# Mutating a minibinder against KaiB

The target is the circadian clock protein KaiB from Hymenobacter.

Target sequence: MAEAATPLEEDLSFVPEYDLQLYIAGSSPTSMRALDNLRAICAQYLSGRHQLAVVDLHQHPERASEDEVLGVPMLLKKRPGLVRRLVGDLSNRDRVLKALGLL

Starting binder: SKVEEAFRRLVEAVEEDADDEELAEVARELLAGLSPVERVFVFERAQELLADDGGVLYDYPTEDAGSEEARLDVAVRMFLSLFRAYRRARRR

The predicted pose of the binder on its target:
């Protein structure tokens, strides 16, 4: 076994448990609230267990059709389990946690 | 733009006290004429105007959003939810 290859093995073995995307419309107040709320949840419950990508539909309008985005801000949980789409500013923390399987 | 015109007409219908059935019909007609991203931007405009952040509005599985008809149905229901919240806030 090549000892020098350890970093590659660890990189492949650390796929984050939660794969999250947040779709927004620029820097609107509602989009910024959703981002703040989601970041707080990730920091409190998912530290070291997630990846989060932010997709701005002003910059990538084609993603609305491709990813079946029906409203913004929208949280997409791609993993784990069933794909879930949550539309809104994510201020109802208990509902967001339940949708993520954390409550 | 098409987004601003659709938004304006939706707000006009809400302010004229159209009932839920009439609002659904107006929303369906206006949104059906928009591309997917244009519908999203109209929704974002409605959220900002209405200032109601009542939390998570919709949780829909991919299956429900799998056909154009299903997507339009979900979009109309999301708009009705916003407009009901807007009306409650204004009656205070």
């Amino acid at each position: 076994m090549a000892e020098a290859a350890t970093p590659l093995e660890e990189d492949l073995s650390f796929v984050p448990e939660y794969d999250l995307q947040l779709y927004i419309a620029g820097s609107s107040p509602t989009s910024m609230r959703a981002l703040d709320n989601l970041r707080a949840i990730c920091a409190q419950y998912l530290s070291g267990r997630h990846q989060l990508a932010v997709v701005d539909l002003h910059q990538h309008p084609e993603r609305a059709s491709e990813d079946e985005v029906l409203g913004v801000p929208m949280l997409l949980k791609k993993r784990p389990g069933l794909v879930r789409r949550l539309v809104g500013d994510l201020s109802n923390r208990d509902r967001v946690l339940k949708a993520l399987g954390l409550l | 733009s098409k987004v601003e015109e659709a938004f304006r007409r939706l707000v006009e219908a809400v302010e004229e006290d159209a009932d839920d059935e009439e609002l659904a019909e107006v929303a369906r007609e206006l949104l059906a004429g928009l591309s997917p991203v244009e519908r999203v931007f109209v929704f974002e405009r409605a959220q900002e105007l209405l200032a109601d952040d009542g939390g998570v509005l919709y949780d829909y599985p991919t299956e429900d959003a799998g056909s154009e008809e299903a997507r339009l149905d979900v979009a109309v229901r999301m708009f009705l939810s916003l407009f009901r919240a807007y009306r409650r806030a204004r009656r205070r």

All structures and binding effects here, however plausible, are predictions rather than measurements.

## Round 1: D59E and M78L

With D59E and M78L, computed binding goes up, and this variant becomes the current lead. On the binder's strand, Glu59 keeps the salt bridge to KaiB Arg84, and its longer side chain now also lies against that arginine. In helix 4, Leu78 retains methionine's contact with KaiB Leu70 but lets go of Val87. Either mutation could be responsible.

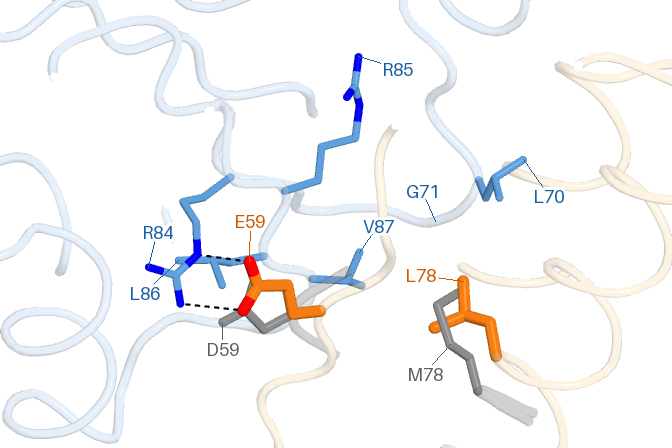
D59E and M78L, with old side chains gray, new ones orange, and KaiB residues including Leu70, Arg84 and Val87 blue. Throughout, dashed lines are the polar contacts of just the one model drawn; the text counts only contacts that most of the models share.

## Round 2: V37M and V40Y

V37M with V40Y is predicted to weaken binding severely. In the lead's helix 3, Val37 rests on KaiB Pro61 and Ala64, while Val40 fits against Leu57 and the Val69–Val72 loop. The variant cannot be placed reliably, plausibly because the larger side chains lack room.

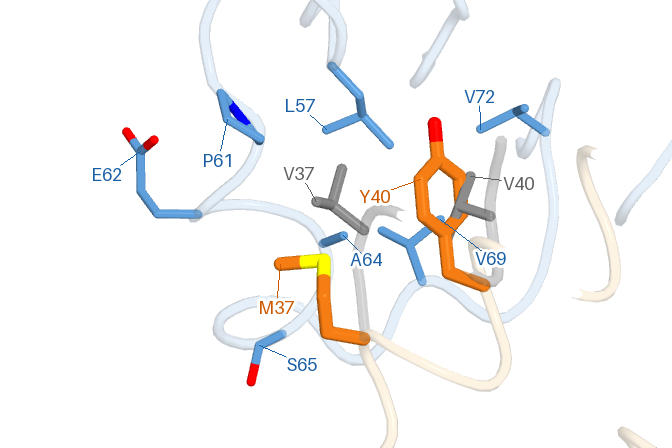
V37M and V40Y near KaiB Leu57, Pro61, Ala64 and Val69.

## Round 3: V40H and D53S

V40H and D53S bring a large predicted loss, with no trustworthy model of the complex. The binder's loop residue Asp53 has no consistent partner, so suspicion falls on histidine, which brings bulk and polarity to Val40's hydrophobic site.

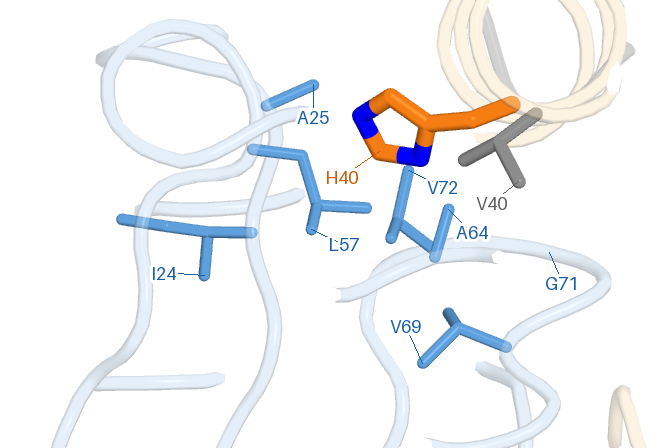
V40H, laid onto the lead's pose, near KaiB Leu57, Val69 and Val72.

## Round 4: Y60D and L78V

Computed binding drops sharply with Y60D and L78V. Tyr60, on the binder's strand, hydrogen-bonds to the backbone of KaiB Glu68 and Leu70 and nestles among Leu70, Met74, Arg85 and Val87. Aspartate only grazes KaiB Val83 and Arg85, and the shorter Val78 hardly reaches Leu70. Losing the tyrosine's network is probably the greater cost.

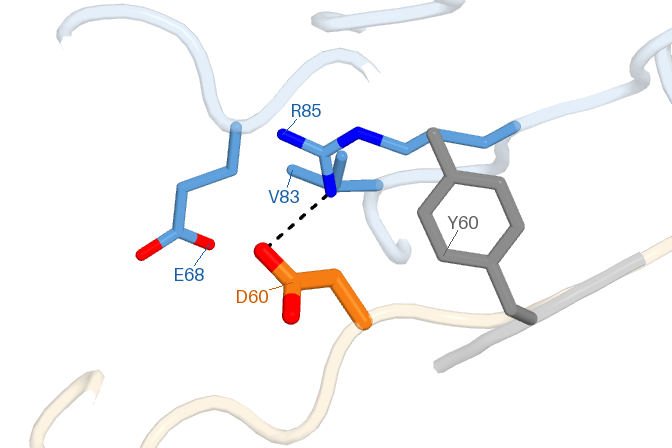
Y60D near KaiB Glu68, Val83 and Arg85, with the old binder laid onto the new pose.

## Round 5: Q47V and E48I

Q47V and E48I, both in helix 3, are expected to reduce affinity greatly. Val47 still meets KaiB Thr30, but Ile48 cannot replace glutamate's hydrogen bonds to KaiB Ser28 and Thr30. This hydroxyl-bearing patch seems to prefer polar partners.

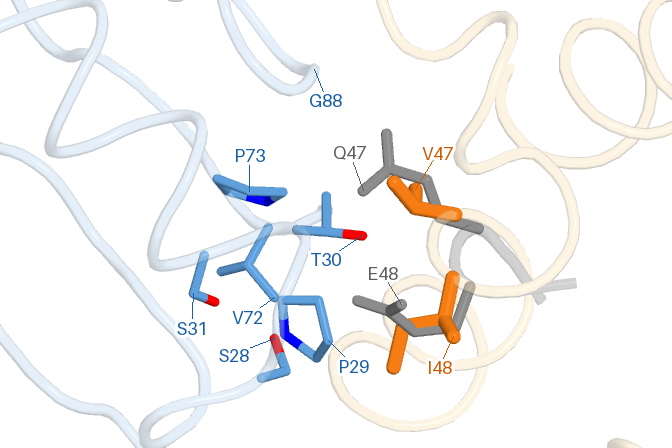
Q47V and E48I beside KaiB Ser28 and Thr30.

## Round 6: P36V and V40A

P36V and V40A give a predicted gain, and both are carried forward. In helix 3, Val36 adds KaiB Ala64 to proline's contact with Ser65. Ala40 withdraws from KaiB Leu57, Val69 and Leu70, keeping Gly71 and Val72. Since binder Val37 now reaches KaiB Leu57, the smaller residue may let the helix settle better, although Val36 could also contribute.

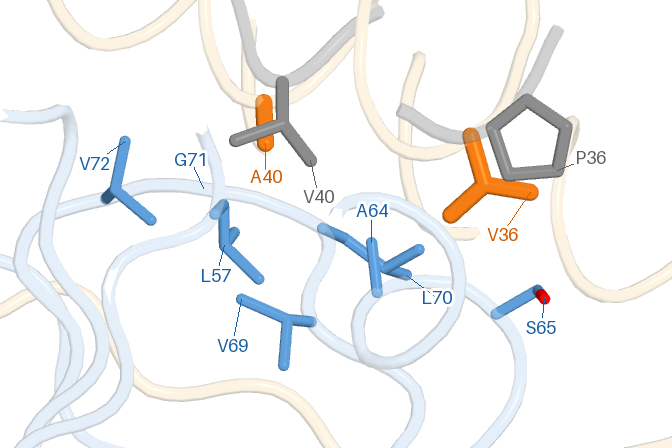
P36V and V40A with KaiB Ala64, Ser65, Gly71 and Val72.

## Round 7: V37L and R71K

The predicted effect of V37L with R71K is negative. Leu37 meets the same KaiB residues as valine: Leu57, Pro61 and Ala64. In helix 4, Lys71 stays against KaiB Leu70 but loses arginine's salt bridge to Glu68, suggesting that positive charge alone is insufficient there.

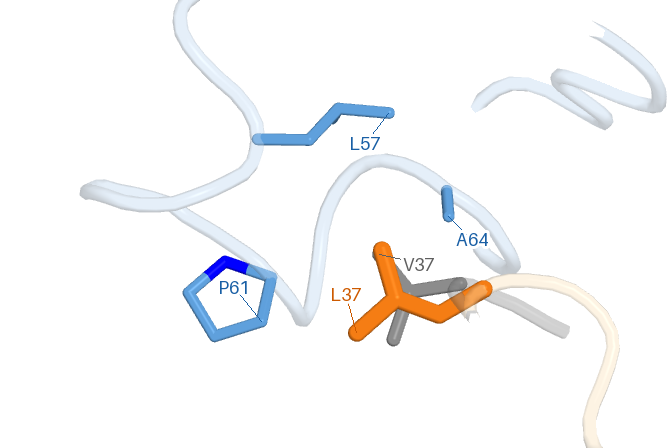
V37L against KaiB Leu57, Pro61 and Ala64.

## Round 8: V56W and R88E

V56W and R88E are predicted to strengthen binding, and both join the current lead. In the loop before the binder's strand, Val56 only brushes KaiB Val87 and Gly88, whereas the broad tryptophan ring lies against them. Binder position 88, in helix 4, makes no lasting contact before or after, so tryptophan is the likelier, though unproven, cause.

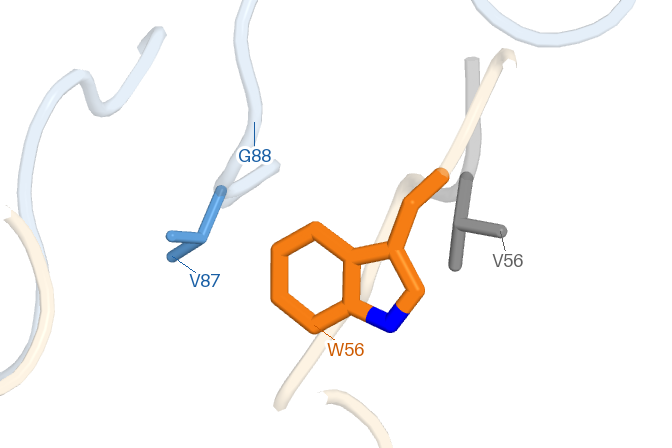
V56W beside KaiB Val87 and Gly88.

## Round 9: A40V and E59D

A40V and E59D restore two starting residues, and computed binding goes down. Val40 touches more of KaiB's Val69–Val72 loop than alanine, but binder Val37 loses KaiB Leu57, as though the helix were nudged outward. Asp59 keeps the salt bridge to KaiB Arg84 without glutamate's additional packing against it.

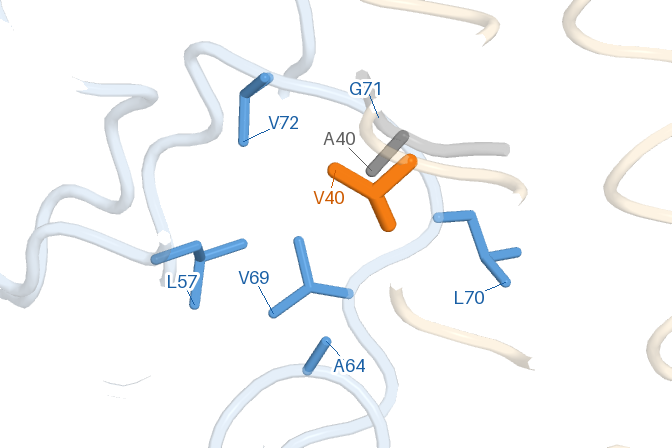
A40V beside KaiB Leu57 and the Val69–Val72 loop.

## Round 10: V37Y and W56L

A large predicted loss follows V37Y and W56L. Tyr37 gains a hydrogen bond to KaiB His58 but leaves Ala64, while Leu56 only skims the KaiB Val87–Gly88 surface that tryptophan covers. The new bond apparently cannot offset a poorer fit at one or both sites.

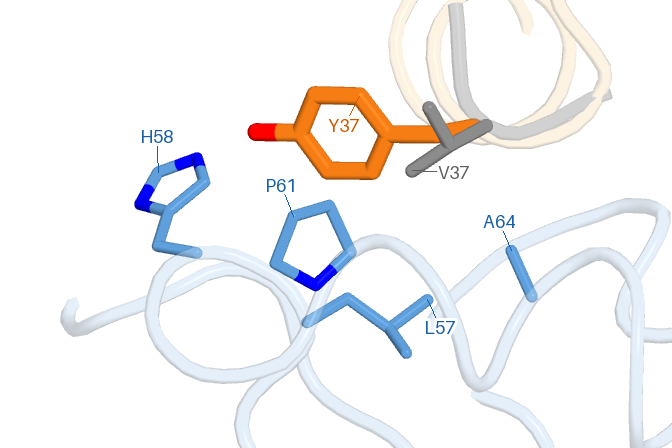
V37Y among KaiB Leu57, His58, Pro61 and Ala64.

## Round 11: F41L and T62Y

F41L with T62Y is expected to reduce affinity. Phe41 in helix 3 spans KaiB Ala25, Leu57 and His58, whereas leucine reaches only His58. In the loop after the binder's strand, Tyr62 still leans on KaiB Arg85 but lacks threonine's hydrogen bond. Both losses could matter.

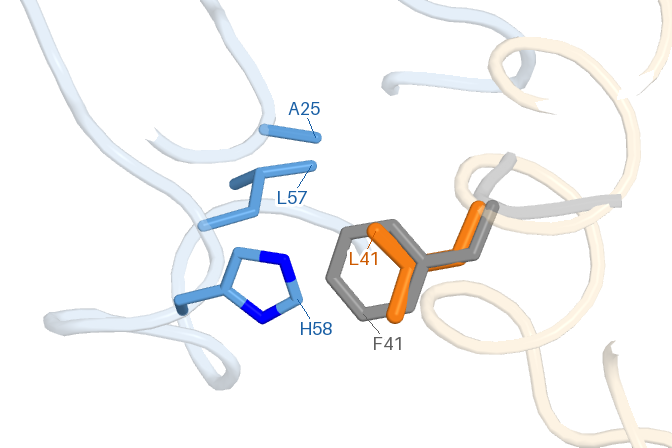
F41L facing KaiB Ala25, Leu57 and His58.

## Round 12: E44S and A75L

E44S and A75L leave computed binding essentially unchanged, so the current lead stays. In helix 3, Ser44 largely gives up glutamate's contacts with KaiB Ala25 and Val72 and loses the hydrogen bond to Ser28. In possible compensation, Leu75 in helix 4 newly reaches KaiB Leu70, and binder Glu48 hydrogen-bonds to KaiB Thr30.

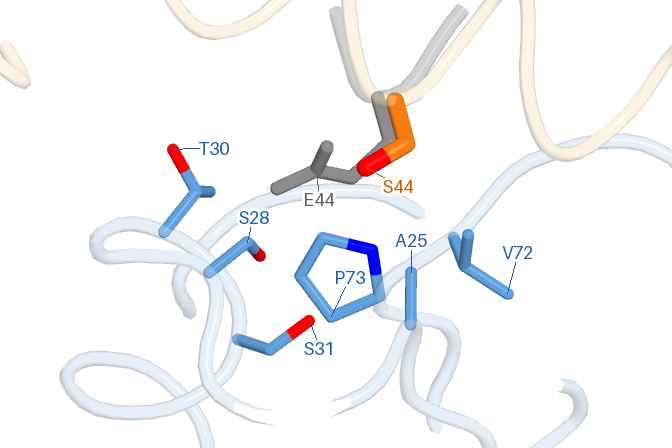
E44S near KaiB Ala25, Ser28 and Val72.

## Round 13: G54V and L78A

G54V and L78A are predicted to weaken binding. Ala78 is too short to reach KaiB Val87, which leucine touches in the current lead. Val54 may restrict the binder's loop, where neighbouring Gly55 loses its backbone hydrogen bond to KaiB Ser91.

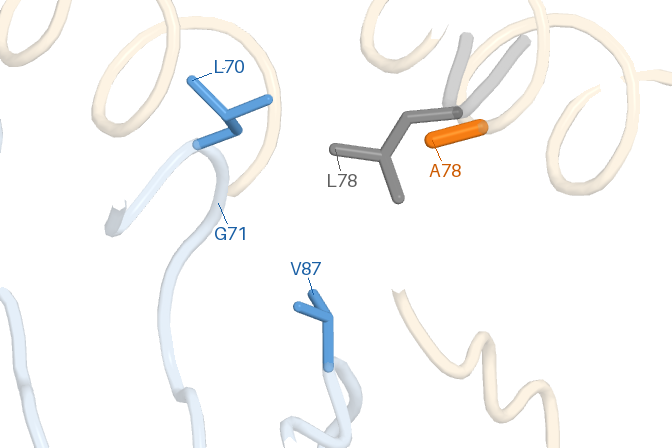
L78A near KaiB Leu70, Gly71 and Val87.

## Round 14: D53N and V74F

For D53N with V74F, the predicted effect is negative. Phe74 in helix 4 meets KaiB Leu70 as valine does, and Asn53 loses only a glancing contact with KaiB Ser91. These local changes explain little, though the lost salt bridge between binder Asp52 and KaiB Arg33 may contribute.

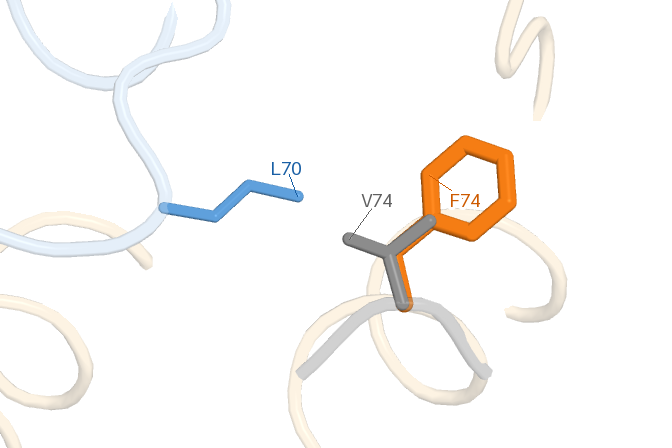
V74F against KaiB Leu70.

## Round 15: E44L and E48M

Computed binding falls with E44L and E48M. Leu44 contacts KaiB Thr30 and Val72 but cannot hydrogen-bond to Ser28, while Met48 remains peripheral, like the glutamate it replaces. Binder Gln47 and Asp52 also lose their polar links to KaiB Val72 and Arg33, which hydrophobic contact seemingly fails to replace.

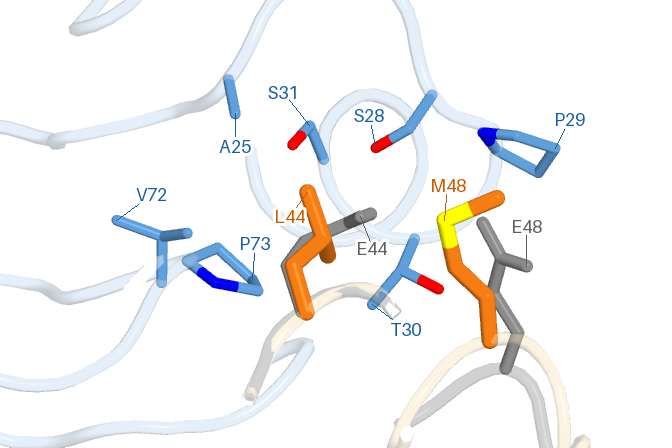
E44L and E48M near KaiB Ser28, Pro29, Thr30 and Val72.

## Round 16: A40H and F41R

A40H and F41R are expected to reduce affinity sharply. His40 loses alanine's seat on KaiB Gly71, and Arg41 keeps only a faint contact with His58 from phenylalanine's patch. Binder Val37 also separates from KaiB Leu57, Pro61 and Ala64, suggesting that these large polar residues lift this end of helix 3 away.

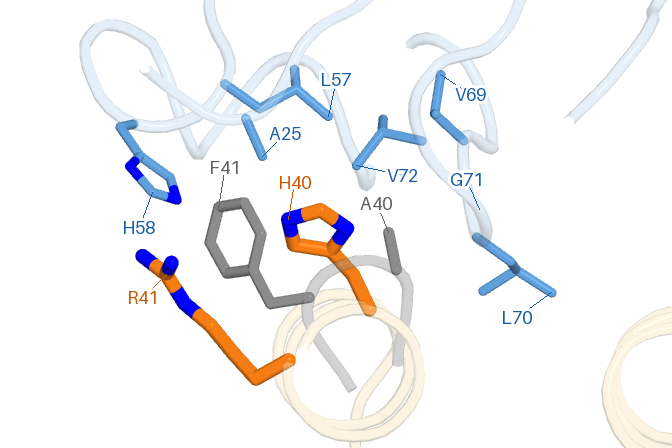
A40H and F41R near KaiB Leu57, His58 and the Val69–Val72 loop.

## What KaiB wants from a binder

The best design is the lead from round 8, carrying P36V, V40A, V56W, D59E, M78L and R88E. Its predicted gain over the start is large, and its interface is modelled with confidence.

Final binder: SKVEEAFRRLVEAVEEDADDEELAEVARELLAGLSVVERAFVFERAQELLADDGGWLYEYPTEDAGSEEARLDVAVRLFLSLFRAYREARRR

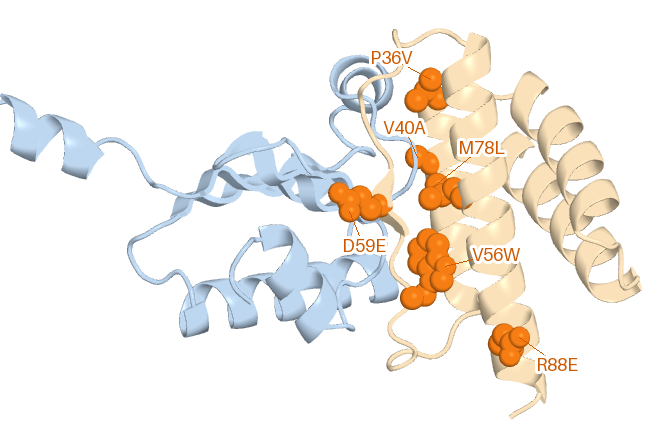
The final complex, with KaiB pale blue, the binder pale orange, and side chains that differ from the start as orange spheres.

Because mutations come in pairs, preferences at single positions are inferences. Along binder helix 3, the predictions favor compact hydrophobic residues at 36 and 37, alanine at 40 against KaiB Gly71, and phenylalanine at 41. Further along, they favor polar side chains at 44, 47 and 48, facing the region around KaiB Ser28 and Thr30. Serine at 44 is tolerated, at least alongside Leu75.

The binder's strand pairs through its backbone with KaiB Arg85 and Val87. In and around it, the predictions favor a broad aromatic ring at 56, glutamate at 59, tyrosine at 60 for both packing and hydrogen bonding, and threonine at 62. In helix 4, they favor Arg71 opposite KaiB Glu68, with aliphatic Val74 and Leu78 covering KaiB Leu70 and Val87.

The largest predicted losses accompany bulky residues at binder positions 37 and 40, replacement of Tyr60 with aspartate, and hydrophobic residues at 47 and 48 together, making these the first changes to avoid.